User: The target is the bacterial phosphate regulon regulator PhoB (SphR): MKKLGKTILIIEDEKPLLELLSSKLQFEGFDTTLADNGKDALQIALEKHPDLILLDIIIPQMDGITMLKQLRKDEWGQSVPVIVLTNLSSGETVVAAEESGVRDFLTKTDWKVSELVDKIKNALNIRTEDELAV

The starting binder is a nanobody: QVQLVESGGGLVQPGGSLRLSCAASGSVSDMLLVGWYRQAPGEQRESVASMANPSNIWYADSVKGRFTISRDNAKNTVALQMNSLKPEDTAVYYCHAVDEIDGYIRQYWGQGTQVTVSS

This is the structural model for those sequences.
Amino acid sequence: MKKLGKTILIIEDEKPLLELLSSKLQFEGFDTTLADNGKDALQIALEKHPDLILLDIIIPQMDGITMLKQLRKDEWGQSVPVIVLTNLSSGETVVAAEESGVRDFLTKTDWKVSELVDKIKNALNIRTEDELAV
Amino acid sequence: QVQLVESGGGLVQPGGSLRLSCAASGSVSDMLLVGWYRQAPGEQRESVASMANPSNIWYADSVKGRFTISRDNAKNTVALQMNSLKPEDTAVYYCHAVDEIDGYIRQYWGQGTQVTVSS
């Protein structure tokens, strides 16, 4: 059983989807911490210091962006990697997330588990087993 | 490709009931989750209810106790029973389903059905 020693905070209010994402990431060797709203997510992030945050900002869009802005005011929170997974493609939402340091976006309707895992590993500077074997 | 088609929307008085139905061209039992979203004018689409299986069902706080999601595998449909309807439930309701094929998480959406709750 593969263990990567990294914890991902997943922020999604729809419990079946949240559990699906958690299950897929745990299968890949990550630990997961879950939040179903931006207020609790901010508190959990600042308290637990997860290695990466997977953020769905589709609902409510401004609360997720507000959460992200508050996170970036914290000394630890300034640099924690954030990946956005969303069905929204609003230019205003993307710009707001980019202004808060988000560089990685995935579309909820058309993502692949390996692509998500690769983005997480890149954001955490984790080399793949293929890279280590050579 | 899976197609989802909603029916059962309409105009209803406050306190009334409606039952939405969603017919799928693919197997509903093979979906990782099924659900209903709604969108009021000028607002974002929001999840109302979702189901992975009978022991893993979620409802938005605004509809708990009033709405019931169900899946009928024999008829290959997903339903939303909406009771005690309020004016704030007025929205277009969309059927939603998620599957996984070859590592891809895919979502499917219906065309939407209008629900109007008006006194």
């Amino acid at each position: 059983m593969k263990k990567l020693g990294k914890t991902i905070l997943i922020i999604e209010d729809e419990k079946p989807l949240l559990e699906l994402l958690s299950s897929k990431l745990q299968f890949e060797g990550f630990d997961t911490t879950l939040a179903d709203n931006g207020k609790d997510a901010l508190q959990i992030a600042l308290e637990k210091h997860p290695d990466l945050i997977l953020l769905d900002i589709i609902i409510p869009q401004m609360d997720g962006i507000t959460m992200l802005k508050q996170l970036r005011k914290d000394e630890w929170g300034q640099s924690v990697p954030v990946i956005v997974l969303t069905n929204l493609s609003s230019g205003e939402t993307v710009v707001a997330a980019e202004e808060s340091g988000v560089r990685d976006f995935l579309t909820k309707t058309d993502w692949k588990v390996s692509e998500l895992v690769d983005k997480i590993k890149n954001a955490l500077n984790i080399r793949t087993e293929d890279e280590l074997a050579v | 490709q899976v197609q989802l088609v909603e029916s059962g929307g309409g105009l209803v008085q406050p306190g009334g009931s409606l039952r939405l139905s969603c017919a799928a061209s693919g197997s509903v039992s093979d979906m990782l989750l099924v659900g209903w979203y709604r969108q009021a004018p000028g607002e974002q689409r929001e999840s109302v209810a979702s189901m992975a299986n009978p022991s893993n069902i979620w409802y938005a706080d605004s509809v708990k106790g009033r709405f019931t999601i169900s899946r009928d595998n024999a008829k290959n449909t997903v339903a939303l029973q909406m009771n005690s309807l309020k004016p704030e439930d007025t929205a277009v309701y969309y059927c939603h389903a998620v599957d996984e094929i070859d590592g891809y998480i895919r979502q499917y959406w219906g065309q939407g059905t209008q629900v109007t709750v008006s006194s």

Where does it sit?

Reply: With each chain numbered sequentially, it covers two target stretches: D13 to K24, running from a loop into a helix, and K108 to V113, which includes a short strand. Every structure and outcome here is computed, and none is measured. Each candidate is compared with the reference, the best design so far.

User: Binder L33 rests on target P16 and L17, S50 hydrogen-bonds to target E14, and G103 pairs backbones with target V113. What is the verdict on L to F at position 33, S to R at 50 and G to W at 103?

Reply: Very unfavourable; predicted binding drops sharply. No reliable pose emerges. Three larger side chains may crowd the interface, but none can be singled out.

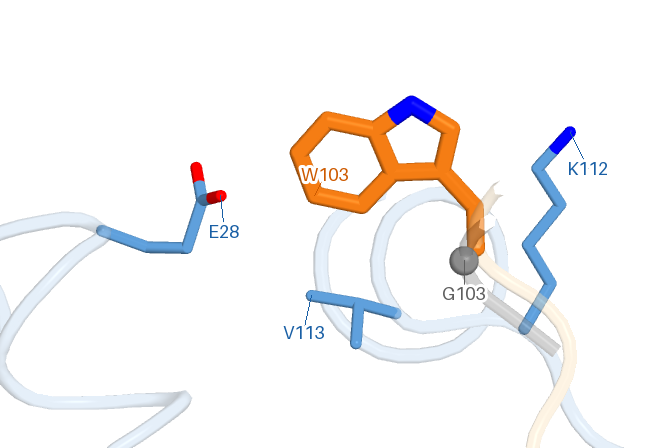
G to W at position 103 near target E28, K112 and V113, with old side chains gray, new ones orange and target residues blue. The close-ups each come from a single predicted structure, whose polar contacts are dashed; the description keeps to bonds found in a majority of the models.

User: Binder W58 lies along target D13 to P16. Tell me if W to N at position 58 compromises binding.

Reply: No, predicted binding is about level. The pose shifts, N58 only grazes target E19, and binder S47 and S50 lose their hydrogen bonds to target E14. New packing, of binder Y37 on E14 and R106 on target D110, may compensate.

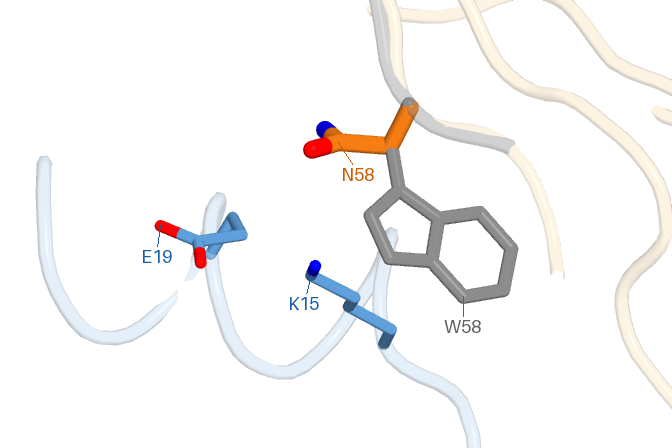
W to N at position 58, with target K15 and E19.

User: Binder E100 forms a salt bridge with target K24. What happens to affinity with E to W at position 100?

Reply: Predicted affinity falls steeply, leaving no dependable pose. A bulky neutral ring cannot replace the charge pair, which probably matters here.

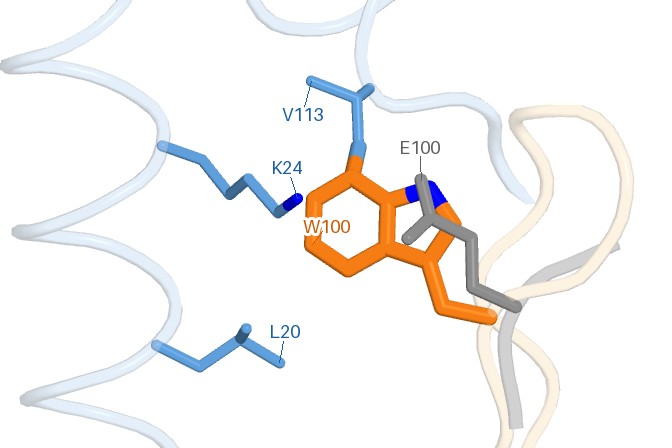
E to W at position 100, with target L20, K24 and V113.

User: Binder Y104 leans on target D110 and K112. Is Y to W at position 104 positive, negative or null?

Reply: Positive, by prediction. W104 keeps both partners and adds target W111, so its broader ring may cover more strand in this setting. This candidate becomes the reference.

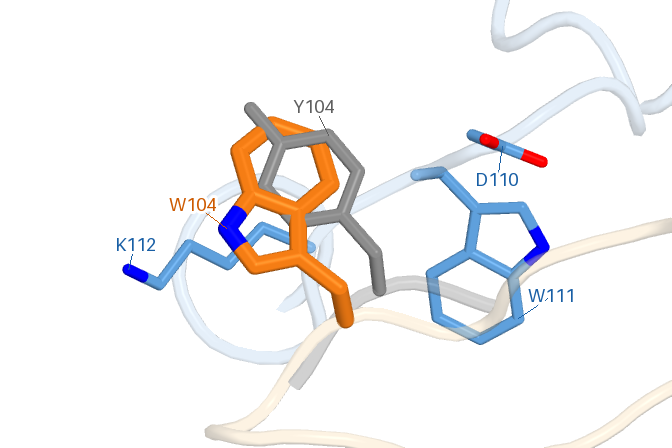
Y to W at position 104, with target D110, W111 and K112.

User: Given that salt bridge to target K24, can I order E to L at position 100 without losing binding?

Reply: No, binding is expected to drop. L100 merely brushes target K24 and V113. Two uncharged replacements now suggest that the acid matters.

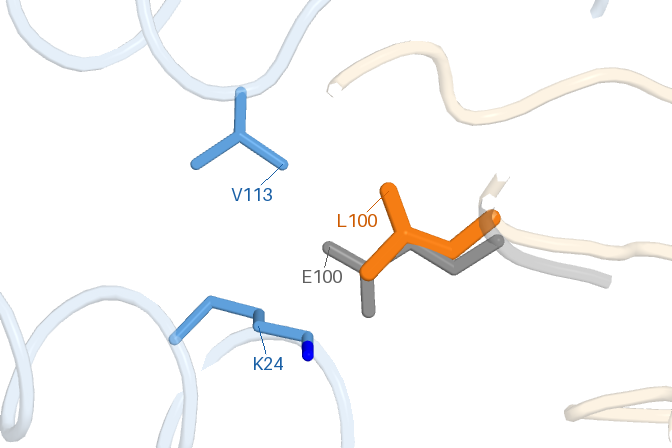
E to L at position 100, with target K24 and V113.

User: Binder D30 has no lasting contact, L33 meets target P16 and L17, and Q107 touches target K108 to D110. Would D to S at position 30, L to I at 33 and Q to Y at 107 loosen the hold?

Reply: Unlikely; the modelled hold tightens, and all three enter the reference. S30 stays free and I33 keeps the same partners. Y107 packs against target L17, K108 and T109 and pairs backbones with T109. That packing may help, though the credit cannot be divided.

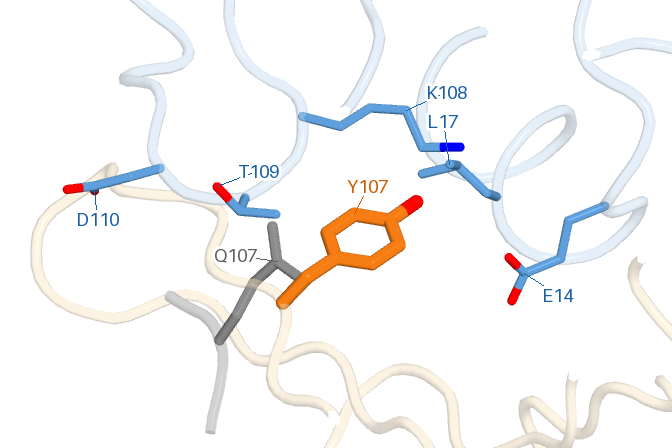
Q to Y at position 107, with target E14, L17 and K108 to D110.

User: Binder L32 touches target L20, S50 sits against target E14 and P16, and G103 bonds to target V113. How do you judge L to Y at position 32, S to G at 50 and G to R at 103?

Reply: Strongly unfavourable for predicted binding, with no trustworthy pose. Like the earlier triple that changed positions 50 and 103, this casts suspicion on both without isolating either.

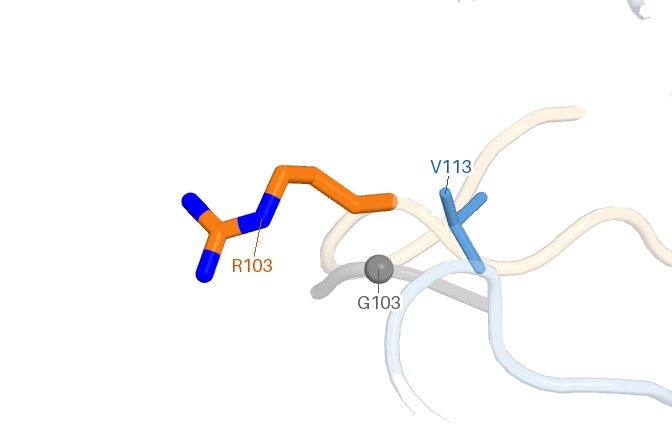
G to R at position 103, with target V113.

User: Binder W58 now packs only against target K15. Does W to F at position 58 compromise binding?

Reply: It doesn't; predicted binding strengthens, and F58 joins the reference. It lies on target D13 and E14, while binder S47 gains packing on E14 and A52 on target P16. The smaller ring may let this face settle closer.

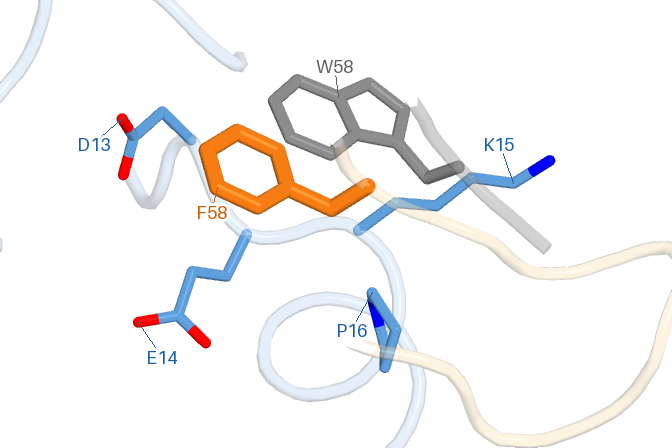
W to F at position 58, with target D13 to P16.

User: Binder I105 pairs backbones with target W111 and nestles against W111 and V113. How does affinity respond to I to K at position 105?

Reply: Computed affinity plunges, and no pose is convincing. Lysine probably brings an unpaired charge into a hydrophobic patch.

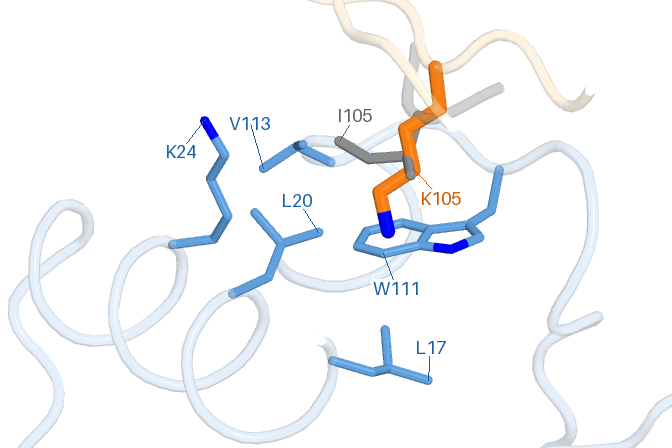
I to K at position 105, with target L17, L20, K24, W111 and V113.

User: Binder N53 makes no steady contact. Is N to S at position 53 positive, negative or null?

Reply: Essentially null in the prediction. S53 also stays clear of the target, which likely explains it. The reference keeps N53.

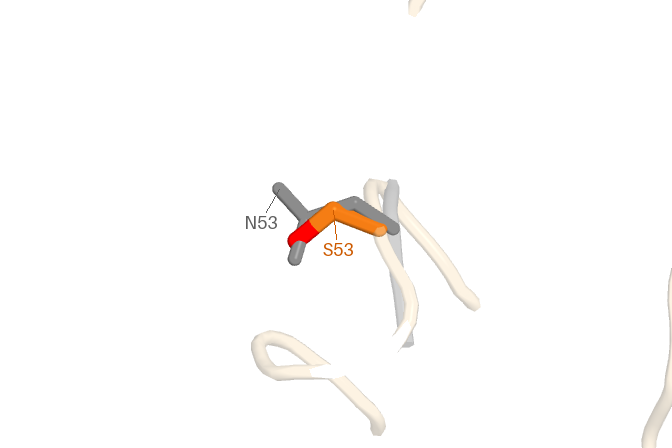
N to S at position 53, with no target residue close enough to draw.

User: Binder I33 covers target P16 and L17, E100 pairs with target K24, and W104 spans target D110 to K112. Can I safely order I to T at position 33, E to Q at 100 and W to Q at 104?

Reply: No, predicted binding falls heavily, without a reliable pose. Losing a charge and nonpolar surface together is a plausible cause, with each share unknown.

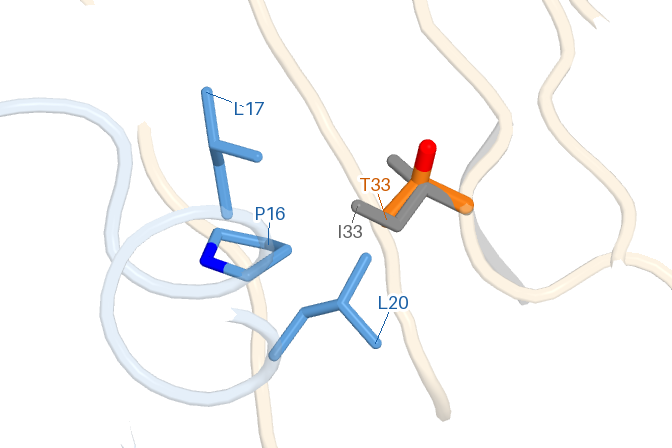
I to T at position 33, with target P16, L17 and L20.

User: Binder D99 has no stable target partner. Would D to I at position 99 weaken the hold?

Reply: Unlikely; the hold is predicted to tighten, so I99 is carried forward. It has no partner either, but binder R106 gains a salt bridge to target D110 and Y107 regains its backbone bond to target T109. Packing of binder A52 on target P16 and Y107 on target K108 is lost. Removing the acid may free R106 or reshape CDR3.

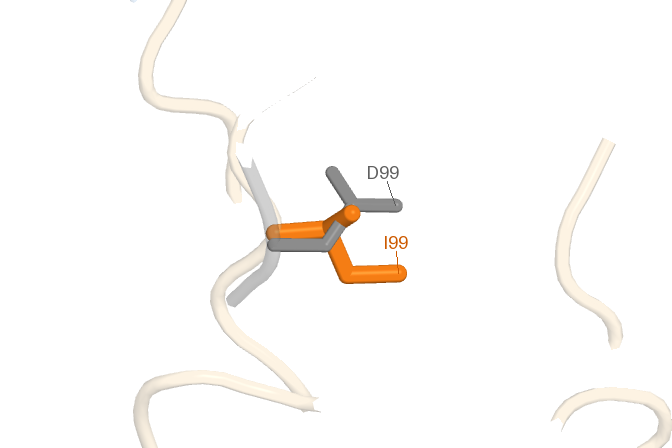
D to I at position 99, with no target residue near enough to show.

User: Binder I33 contacts target P16 and L17, N56 contacts target K15, P16 and E19, and I105 contacts target W111 and V113. What verdict goes to I to V at position 33, N to Y at 56 and I to Y at 105?

Reply: Very unfavourable; modelled binding drops steeply and no clear pose remains. Tyrosine might crowd position 105 or forfeit N56's hydrogen bond to E19, but the effects are inseparable.

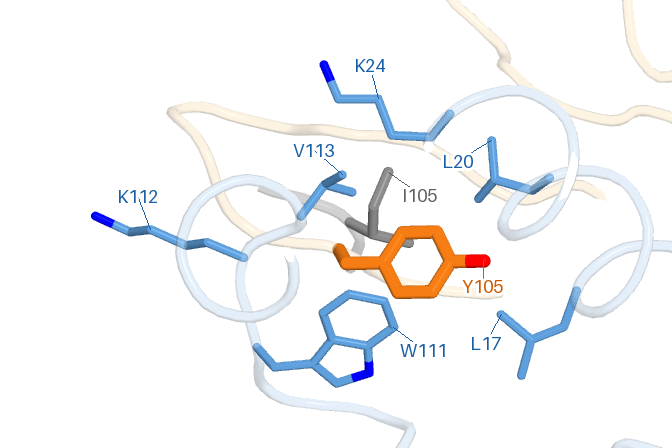
I to Y at position 105, with target L17, L20, K24 and W111 to V113.

User: Binder Y107 packs on target T109 and bonds to its backbone. Tell me if Y to L at position 107 compromises binding.

Reply: Yes, predicted binding weakens. L107 keeps both interactions, so the contacts do not explain the loss.

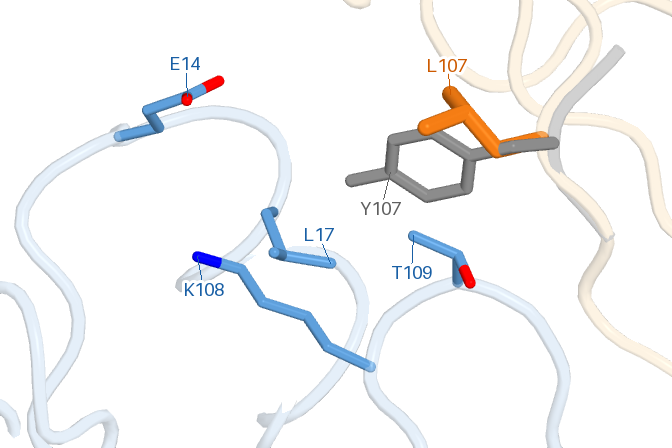
Y to L at position 107, with target E14, L17, K108 and T109.

User: Binder F58 rests on target D13, E14 and P16. What happens to affinity with F to E at position 58?

Reply: Predicted affinity falls sharply. E58 only skims target K15 and P16, and binder S47 stops packing on E14. New contacts of binder I33 with target L20 and R106 with target D110 do not make up for it. Since neutral asparagine is tolerated earlier, repulsion from D13 and E14 seems likely.

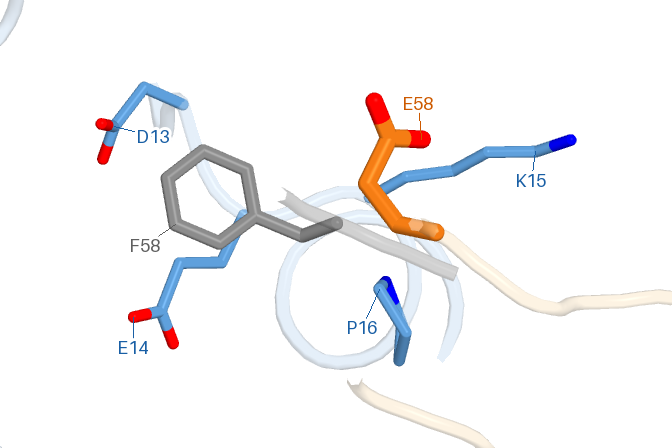
F to E at position 58, with target D13 to P16.

User: Binder I57 grazes target K15 and P16, R106 pairs with target D110, and Y107 bonds to target T109. What is the effect of I to R at position 57, R to W at 106 and Y to P at 107?

Reply: Strongly negative by prediction, with no credible pose. Tryptophan cannot form the salt bridge and proline cannot donate a backbone hydrogen bond; any of the three could contribute.

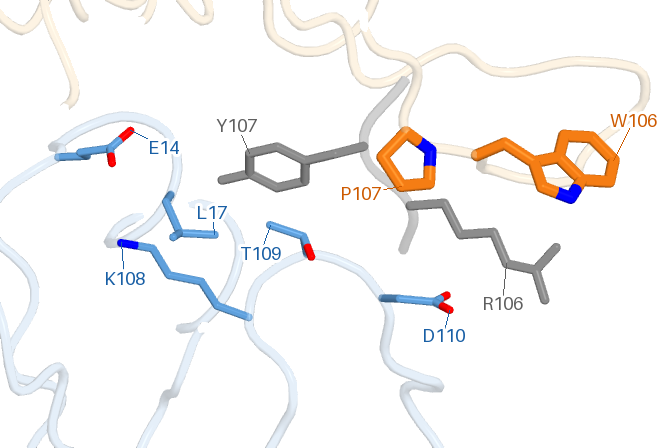
R to W at position 106 and Y to P at 107, with target E14, L17 and K108 to D110.

User: Binder W104 lies across target D110, W111 and K112. Can I order W to Y at position 104 without losing binding?

Reply: Yes, binding is expected to stay about the same. Y104 touches only K112, but binder R106 adds packing on D110, perhaps compensating. Tryptophan's earlier advantage seems to depend on context. The reference keeps W104.

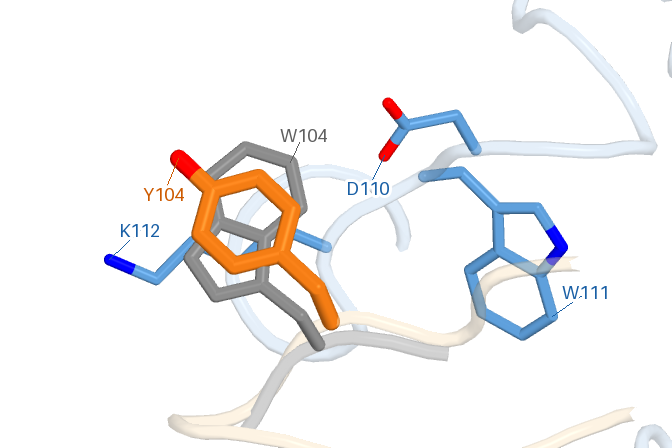
W to Y at position 104, with target D110, W111 and K112.

User: Which design is best overall, and what does this target want?

Reply: The best carries S30, I33, F58, I99, W104 and Y107, and is predicted to bind far better than the start: QVQLVESGGGLVQPGGSLRLSCAASGSVSSMLIVGWYRQAPGEQRESVASMANPSNIFYADSVKGRFTISRDNAKNTVALQMNSLKPEDTAVYYCHAVIEIDGWIRYYWGQGTQVTVSS

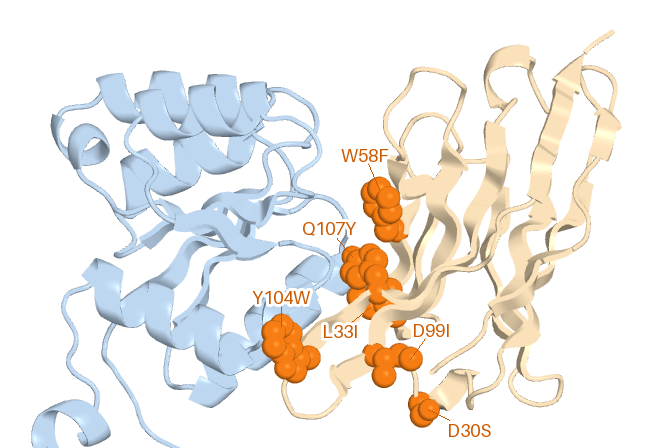
The final complex, target pale blue and binder pale orange, with side chains that differ from the start as orange spheres.

The predictions favor a CDR3 that pairs backbones with target T109, W111 and V113 through binder Y107, I105 and G103. They prefer hydrophobic isoleucine at 105, tyrosine over leucine at 107, and isoleucine over aspartate at 99, with either tested aromatic serving at 104. Binder E100 and R106 supply opposite charges for target K24 and D110.

On the other stretch, the favored design sets aliphatic L32 and I33 against target P16, L17 and L20, and F58 over target D13, E14 and P16. Binder Y37 and S47 hydrogen-bond to target E14, and N56 to target E19.

The predictions argue against an acid at 58, lysine at 105 and losing the acid at 100. Large residues at 103 and proline at 107 are also suspect, though they appear only alongside other mutations.